# Minibinder variants against a GINS subunit domain-containing protein

The target was a GINS subunit domain-containing protein from Nitrososphaerota, possibly a single domain of it.

Target sequence: MSAEEFRSQLRMLEVEFENSLEEILLLKDIQRISLPSGVLEDLRAGASLRIYRWAARKLVEKSLAKPAEDFLDLKTVLQLKWKERNDPGELQPLPAYFYLRARRELSKGDSEILQHLRDVYSLRLSKIMSFAAKRTPASLIENLTPEEEILYENLLGIVNAWYEFIGGGGEK

Starting binder: SEARRRRRRARRLRAFIKMLEDQIAELKTILQGLKEGGKATEILTEIYEDFIAELEKLLKESRADLKAVLS

The predicted pose of the binder on its target:
């Protein structure tokens, strides 16, 4: 599998993510917004909307809306880190689209949350690499995110090719 | 198999490209209608233009990905 193909798989997931819904709260009155999903009229500041993530991002950038809840505050990231560290043999559940949503936190520049996020990433990657070294079937690994499933299939392919080369890869 | 996974990815990309094309066309129609009706405020125009630009960026990237999958 080439690096270009791997990036394309992740890009396709990113595109699916951008067309999923996000809940936002309006900061300003908006008379009308027409979207492919329908027409939203007579919107008041404080109203809650569920809207495509690409649209939500643009409204937030223009200070017309804010996310209905923070995806990842300090308390949440510390809890994720603790859970991941506390069980070294298993991946812990993560929120939907974790890596794609977490990238938004990276752009905010909050260095404390970023450091703990990097720790969560490292803990999970270490577990994923250990599974790949053992050639664990993907179906036996719980709590892989969609991004991690793509990563794992590629890693497993490389490890299998290595064992085939050295002559010890007769079983899955 | 690898060939089956590539075909699956190509089908998904084509569907997504079609969806993006339809969304962009609809947004352009909405914006044009606002301009013709005299209801296109500066802020609404900016919102729709930003939506279209973002979707066009995603479309360009998705078309490049499809080309790579088919090569």
């Amino acid at each position: 599998m080439s690096a270009e193909e791997f990036r394309s798989q992740l890009r396709m997931l990113e595109v699916e993510f951008e067309n999923s819904l996000e809940e936002i709260l309006l900061l300003k009155d908006i008379q009308r917004i027409s979207l492919p999903s329908g027409v939203l009229e007579d919107l008041r500041a404080g109203a809650s909307l569920r809207i495509y993530r690409w649209a939500a991002r643009k409204l937030v950038e223009k200070s017309l809306a804010k996310p209905a809840e923070d995806f990842l505050d300090l308390k949440t990231v510390l809890q994720l880190k603790w859970k991941e560290r506390n069980d070294p043999g298993e991946l812990q559940p993560l929120p939907a689209y974790f890596y794609l949503r977490a990238r938004r936190e990276l752009s905010k520049g909050d260095s404390e949350i970023l450091q703990h996020l990097r720790d969560v990433y490292s803990l999970r990657l270490s577990k994923i690499m250990s599974f790949a070294a053992k050639r664990t079937p993907a179906s036996l690994i719980e709590n892989l995110t969609p991004e991690e499933e793509i990563l794992y299939e590629n890693l497993l392919g490389i490890v299998n090719a290595w064992y085939e080369f050295i002559g010890g890869g007769g079983e899955k | 198999s690898e060939a089956r996974r590539r075909r699956r990815r190509a089908r998904r990309l084509r569907a997504f490209i079609k969806m993006l094309e339809d969304q962009i066309a609809e947004l352009k129609t909405i914006l044009q209608g606002l301009k013709e009706g005299g209801k296109a405020t500066e802020i609404l125009t900016e919102i729709y233009e930003d939506f279209i630009a973002e979707l066009e960026k995603l479309l360009k990237e998705s078309r490049a990905d499809l080309k790579a999958v088919l090569s």

The site included a helical stretch of the target bearing Glu5, Ser8, Arg11, Met12 and Val15, a strand and loop around Ser34 and Pro36, and a helical patch with Trp54, Lys58 and Lys62. The 71-residue binder met it with two helices. All structures and binding effects were computed, and none was tested experimentally. Below, residues belong to the binder unless marked as the target's.

1. Carrying Arg6Asn and Tyr48Ser, the mutant was predicted to bind more weakly than the start and was dropped. Arg6 in helix 1 had only grazed target Glu5, whereas Tyr48 in helix 2 had rested against target Ser34 and hydrogen-bonded to its backbone. No reliable pose emerged, perhaps because serine was too short to keep that anchor.

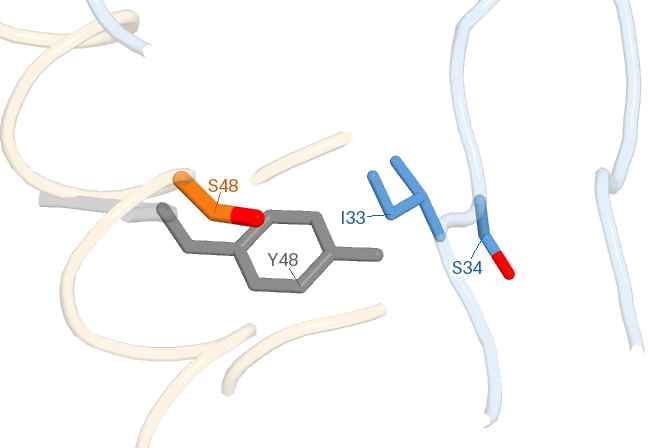
Tyr48Ser is laid onto the earlier pose beside target Ile33 and Ser34, with the old side chain gray, the new one orange and target residues blue. Only one of the repeated predictions is pictured each time, with dashes for its possible hydrogen bonds; the description keeps to bonds found in a majority of the models.

2. The Tyr48Lys and Leu55Ile substitutions seemed to hurt predicted binding badly, so the start remained the running best. Leu55 in helix 2 had leaned on target Trp54. The mutant could not be placed with confidence, and losing the tyrosine was again a plausible but unisolated cause.

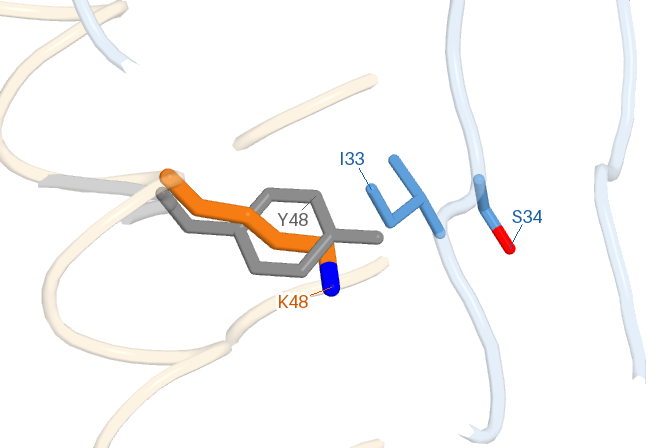
Tyr48Lys is laid onto the earlier pose near target Ile33 and Ser34.

3. Introducing Arg6Lys and Phe51Leu brought a decline in modelled binding, and neither was kept. Phe51 in helix 2 had sat among target Leu35, Trp54, Ala55 and Lys58. The mutant's pose was too uncertain to show how the smaller leucine fitted there.

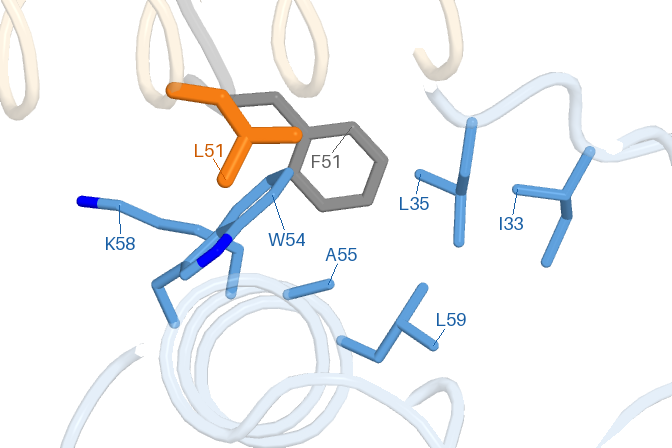
Phe51Leu is shown among target Leu35, Trp54, Ala55 and Lys58.

4. Tried Arg5Met, Met19Ser and Glu61Asp; binding held roughly steady, per model, and the start was retained. Arg5 had brushed target Met1, Met19 had touched target Asn19, and Glu61 had formed a salt bridge with target Arg11. None of the replacements made a lasting contact, suggesting that these interactions contributed little.

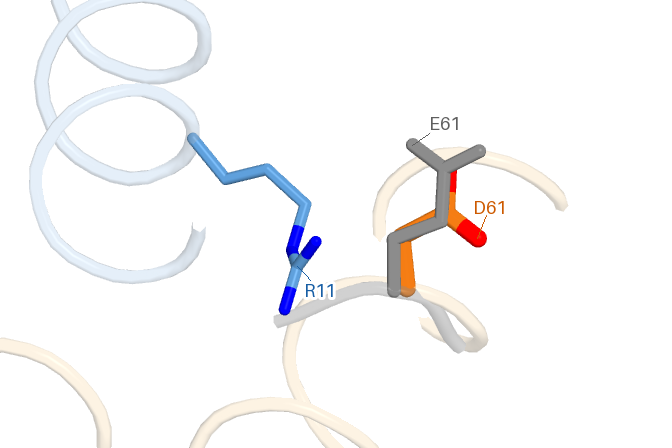
Glu61Asp is shown beside target Arg11.

5. Binding was examined for the Arg9Lys and Glu46Asp mutant, and the prediction was near parity with the running best, which stood. Both substitutions preserved charge, with Lys9 still paired to target Glu5 and Asp46 to target Lys62. Lys9 lost the arginine's contact with target Met12 at no evident cost.

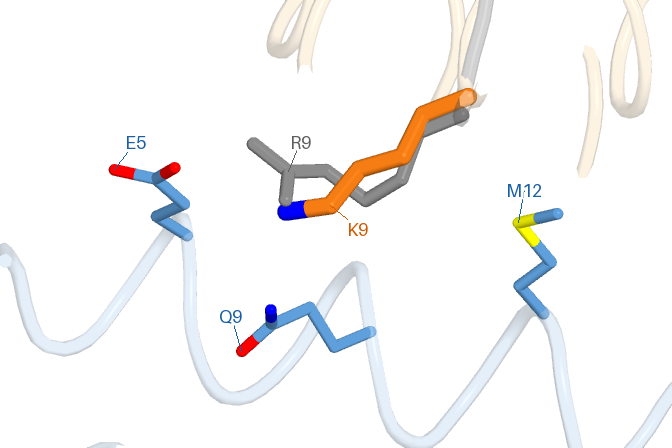
Arg9Lys is shown with target Glu5, Gln9 and Met12.

6. With Arg6Val and Gln23Ile, the mutant was expected to bind much like the running best and was not adopted. Val6 made no stable contact. Ile23 in helix 1 still met target Pro36 but could not replace the glutamine's hydrogen bond to target Asn19, which therefore looked dispensable.

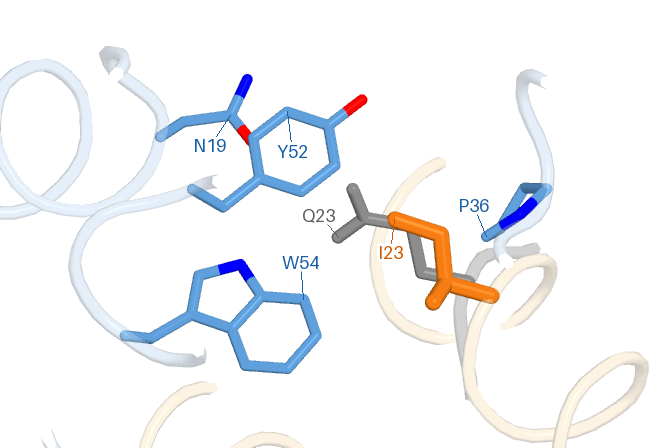
Gln23Ile is shown with target Asn19, Pro36, Tyr52 and Trp54.

7. The Arg9Trp and Glu61Gln pair seemed to help in the model, and this mutant became the running best. Trp9 in helix 1 gave up a salt bridge but lay across target Glu5, Ser8, Gln9 and Met12. Gln61 lost its salt bridge and only skimmed target Arg11. The broad indole ring covering the target helix probably explained the gain, although neither substitution was tried alone.

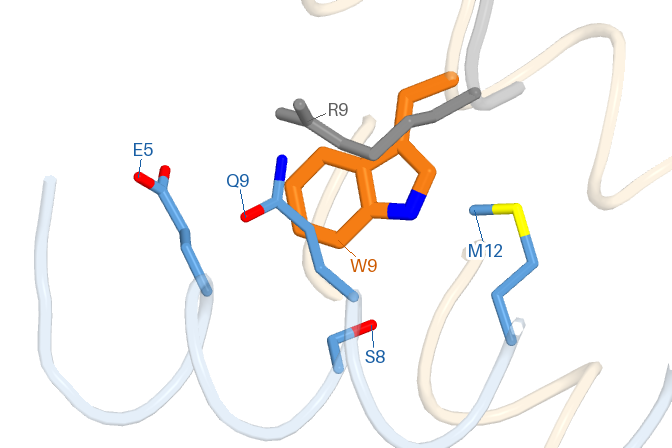
Arg9Trp is shown against target Glu5, Ser8, Gln9 and Met12.

8. Introducing Glu26Leu and Asp65Gln lowered predicted binding, and both were discarded. Leu26 in helix 1 made less contact with target Pro36 than the glutamate had. Asp65, late in helix 2, had hydrogen-bonded to target Ser8 and paired with target Arg11. Neutral Gln65 merely rested against that arginine, so the missing carboxylate may have mattered.

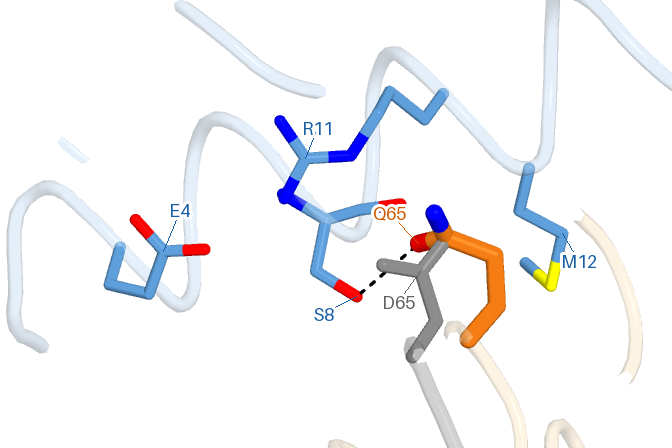
Asp65Gln is shown with target Glu4, Ser8, Arg11 and Met12.

9. Tried Gln23Lys and Phe51Ile; binding dropped, per model, leaving the running best unchanged. Lys23 hydrogen-bonded to target Tyr52 in place of target Asn19. Of the phenylalanine's largely nonpolar surroundings, Ile51 retained only target Trp54. The binder also shifted, making the loss hard to assign to either position.

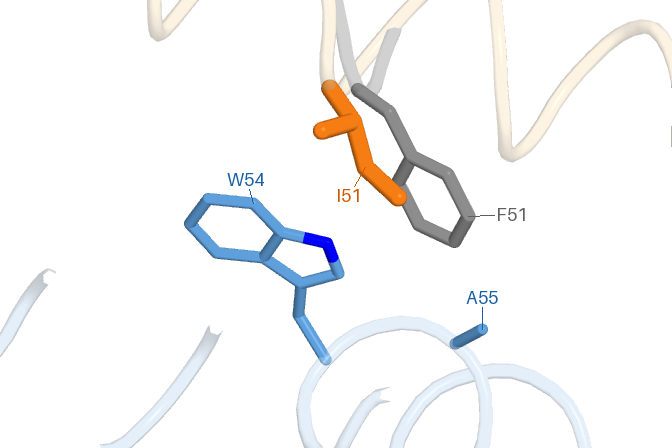
Phe51Ile is shown near target Trp54 and Ala55, with the old binder laid onto the new pose.

10. Binding was computed for the Glu54Gln and Asp65Trp mutant, and the result was a loss relative to the running best, which stayed. Gln54 in helix 2 touched target Trp54 and Lys58 but lacked the former salt bridges to target Arg57 and Lys58. Trp65 lay against target Arg11 and Val15, possibly a poor exchange for the aspartate's polar bonds.

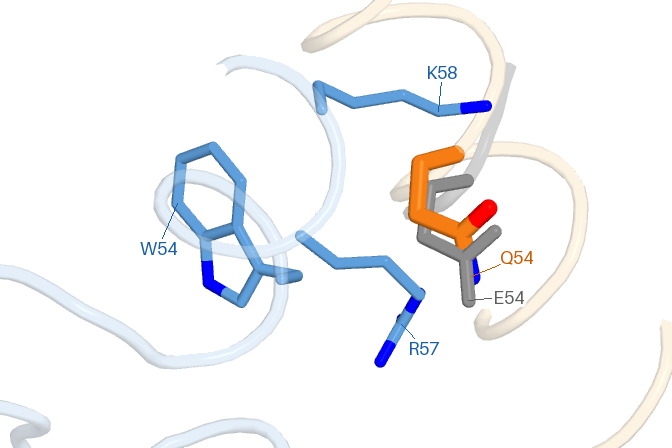
Glu54Gln is shown with target Trp54, Arg57 and Lys58.

11. Carrying Trp9Asn and Arg12Ala, the mutant was predicted to be a weaker binder than the running best and was set aside. Asn9 scarcely reached target Glu5, while Ala12 still touched target Met12 but lost the salt bridge to target Glu16. Shrinking both side chains probably left too little of the target helix covered.

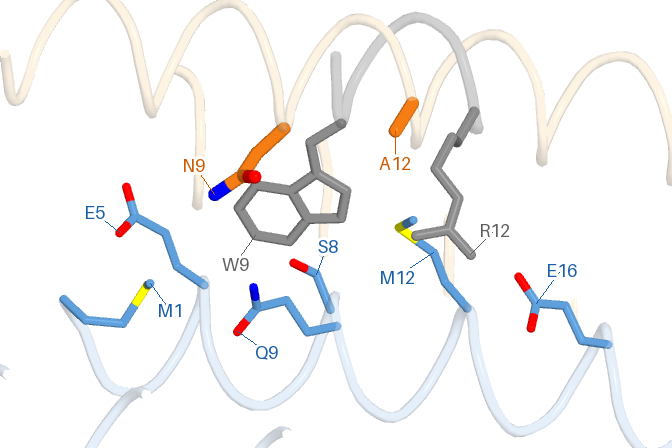
Trp9Asn and Arg12Ala are shown with target Glu5, Ser8, Gln9, Met12 and Glu16.

12. The Trp9Arg and Met19Phe substitutions appeared to hurt modelled binding severely and were rejected. Position 9 lost its indole, and a rigid ring replaced the flexible methionine beside target Asn19. No dependable pose was found. Since the start had tolerated Arg9, Phe19 or the Gln61 background may have added to the damage.

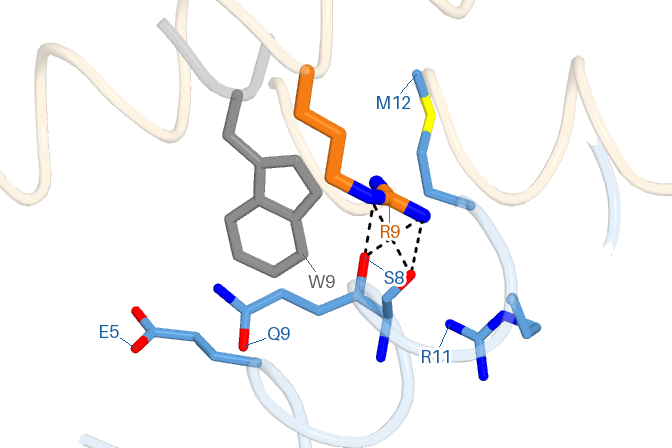
Trp9Arg is shown with target Glu5, Ser8, Gln9, Arg11 and Met12.

13. Introducing Arg12Tyr and Tyr48Glu gave a decline in predicted binding, and neither was carried forward. In a shifted pose, Tyr12 met target Val15 instead of target Met12 and Glu16, and Trp9 slipped off target Ser8 and Gln9. Glu48 kept the backbone hydrogen bond to target Ser34, so that bond alone seemed insufficient to hold the binder in place.

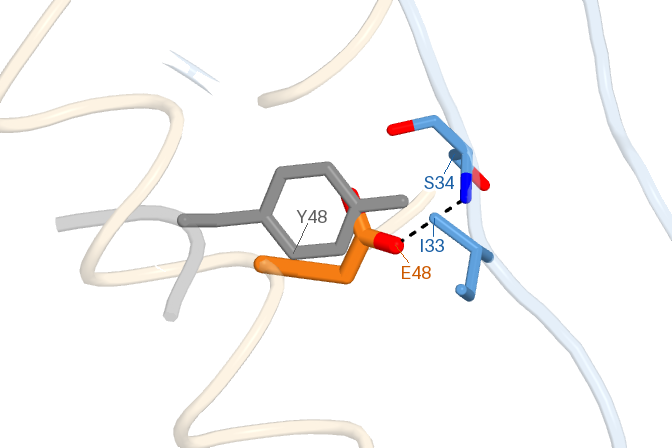
Tyr48Glu is shown beside target Ile33 and Ser34.

14. Tried Phe16Tyr and Asp50Trp; computed binding stayed about level, and the running best was kept. Tyr16 in helix 1 remained on target Val15, left target Met12 and hydrogen-bonded to target Asn19. Trp50 in helix 2 traded a salt bridge with target Lys62 for packing against that lysine and target Leu64. Gains and losses may have cancelled.

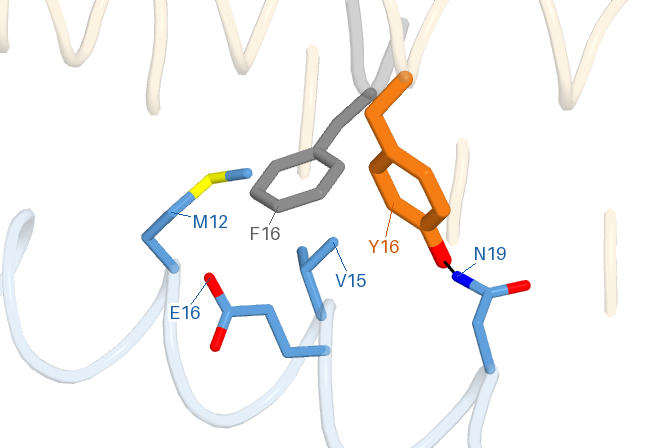
Phe16Tyr is shown with target Met12, Val15, Glu16 and Asn19.

15. Binding was examined for the Phe51Ser, Leu55Val and Leu58Ile mutant, and the result was a large predicted gain, making it the running best. Ser51 touched only target Trp54, Val55 had no persistent contact, and position 58 moved from target Glu18 to target Arg11 and Val15. The binder shifted, bringing Leu20 onto target Val15 and Ile43 onto target Leu64. Smaller side chains on helix 2 may have allowed a better overall fit, but no single substitution could be credited.

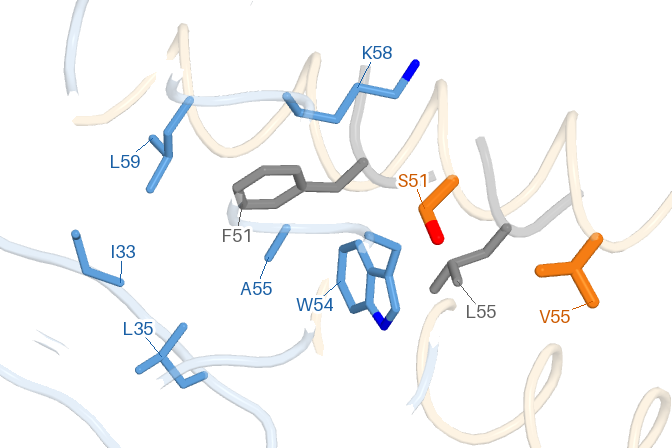
Phe51Ser and Leu55Val are shown with target Leu35, Trp54, Ala55 and Lys58.

16. Carrying Glu54Lys and Val55Leu, the mutant was predicted to bind more strongly than the running best and replaced it. The restored leucine reached target Val15, a nonpolar contact that the shorter valine had lacked and a plausible source of the gain. Lys54 lost the salt bridges to target Arg57 and Lys58 and placed a positive charge near that arginine, so its contacts did not explain the improvement.

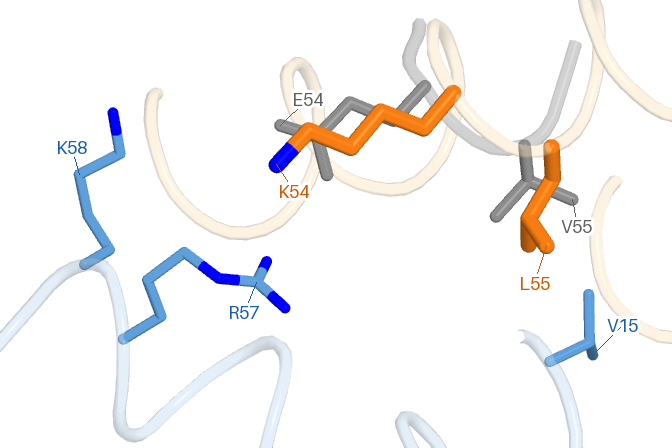
Glu54Lys and Val55Leu are shown with target Val15, Arg57 and Lys58.

Mutant 16 was the best overall, with far better predicted binding than the start and a confidently modelled interface. It carried Arg9Trp, Phe51Ser, Glu54Lys, Leu58Ile and Glu61Gln.

Final binder: SEARRRRRWARRLRAFIKMLEDQIAELKTILQGLKEGGKATEILTEIYEDSIAKLEKILKQSRADLKAVLS

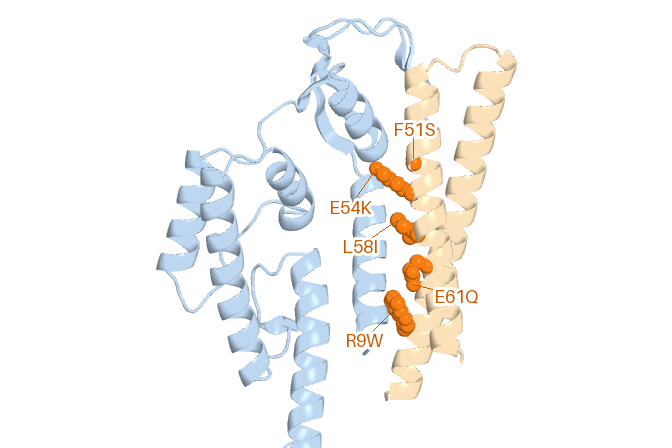
The final complex is shown with the target pale blue, the binder pale orange and side chains that differ from the start as orange spheres.

Against this target, the predictions favored broad nonpolar coverage. On helix 1, that meant a large aromatic at position 9, with Leu13, Phe16 and Leu20 over target Met12 and Val15. On helix 2, it meant aliphatic residues at 55 and 58 near target Val15, and Ile43 and Ile47 around target Leu59. A small serine at 51 was favored as part of a joint change with 55 and 58, whereas mutants with leucine or isoleucine at 51 fared worse.

The favored polar anchors were Tyr48 at the backbone of target Ser34 and Asp65 at target Ser8 and Arg11. Salt bridges from positions 54 and 61 and the hydrogen bond from Gln23 appeared expendable. Although every mutant combined substitutions, the predictions argued against replacing Trp9, removing the Tyr48 ring or neutralizing Asp65.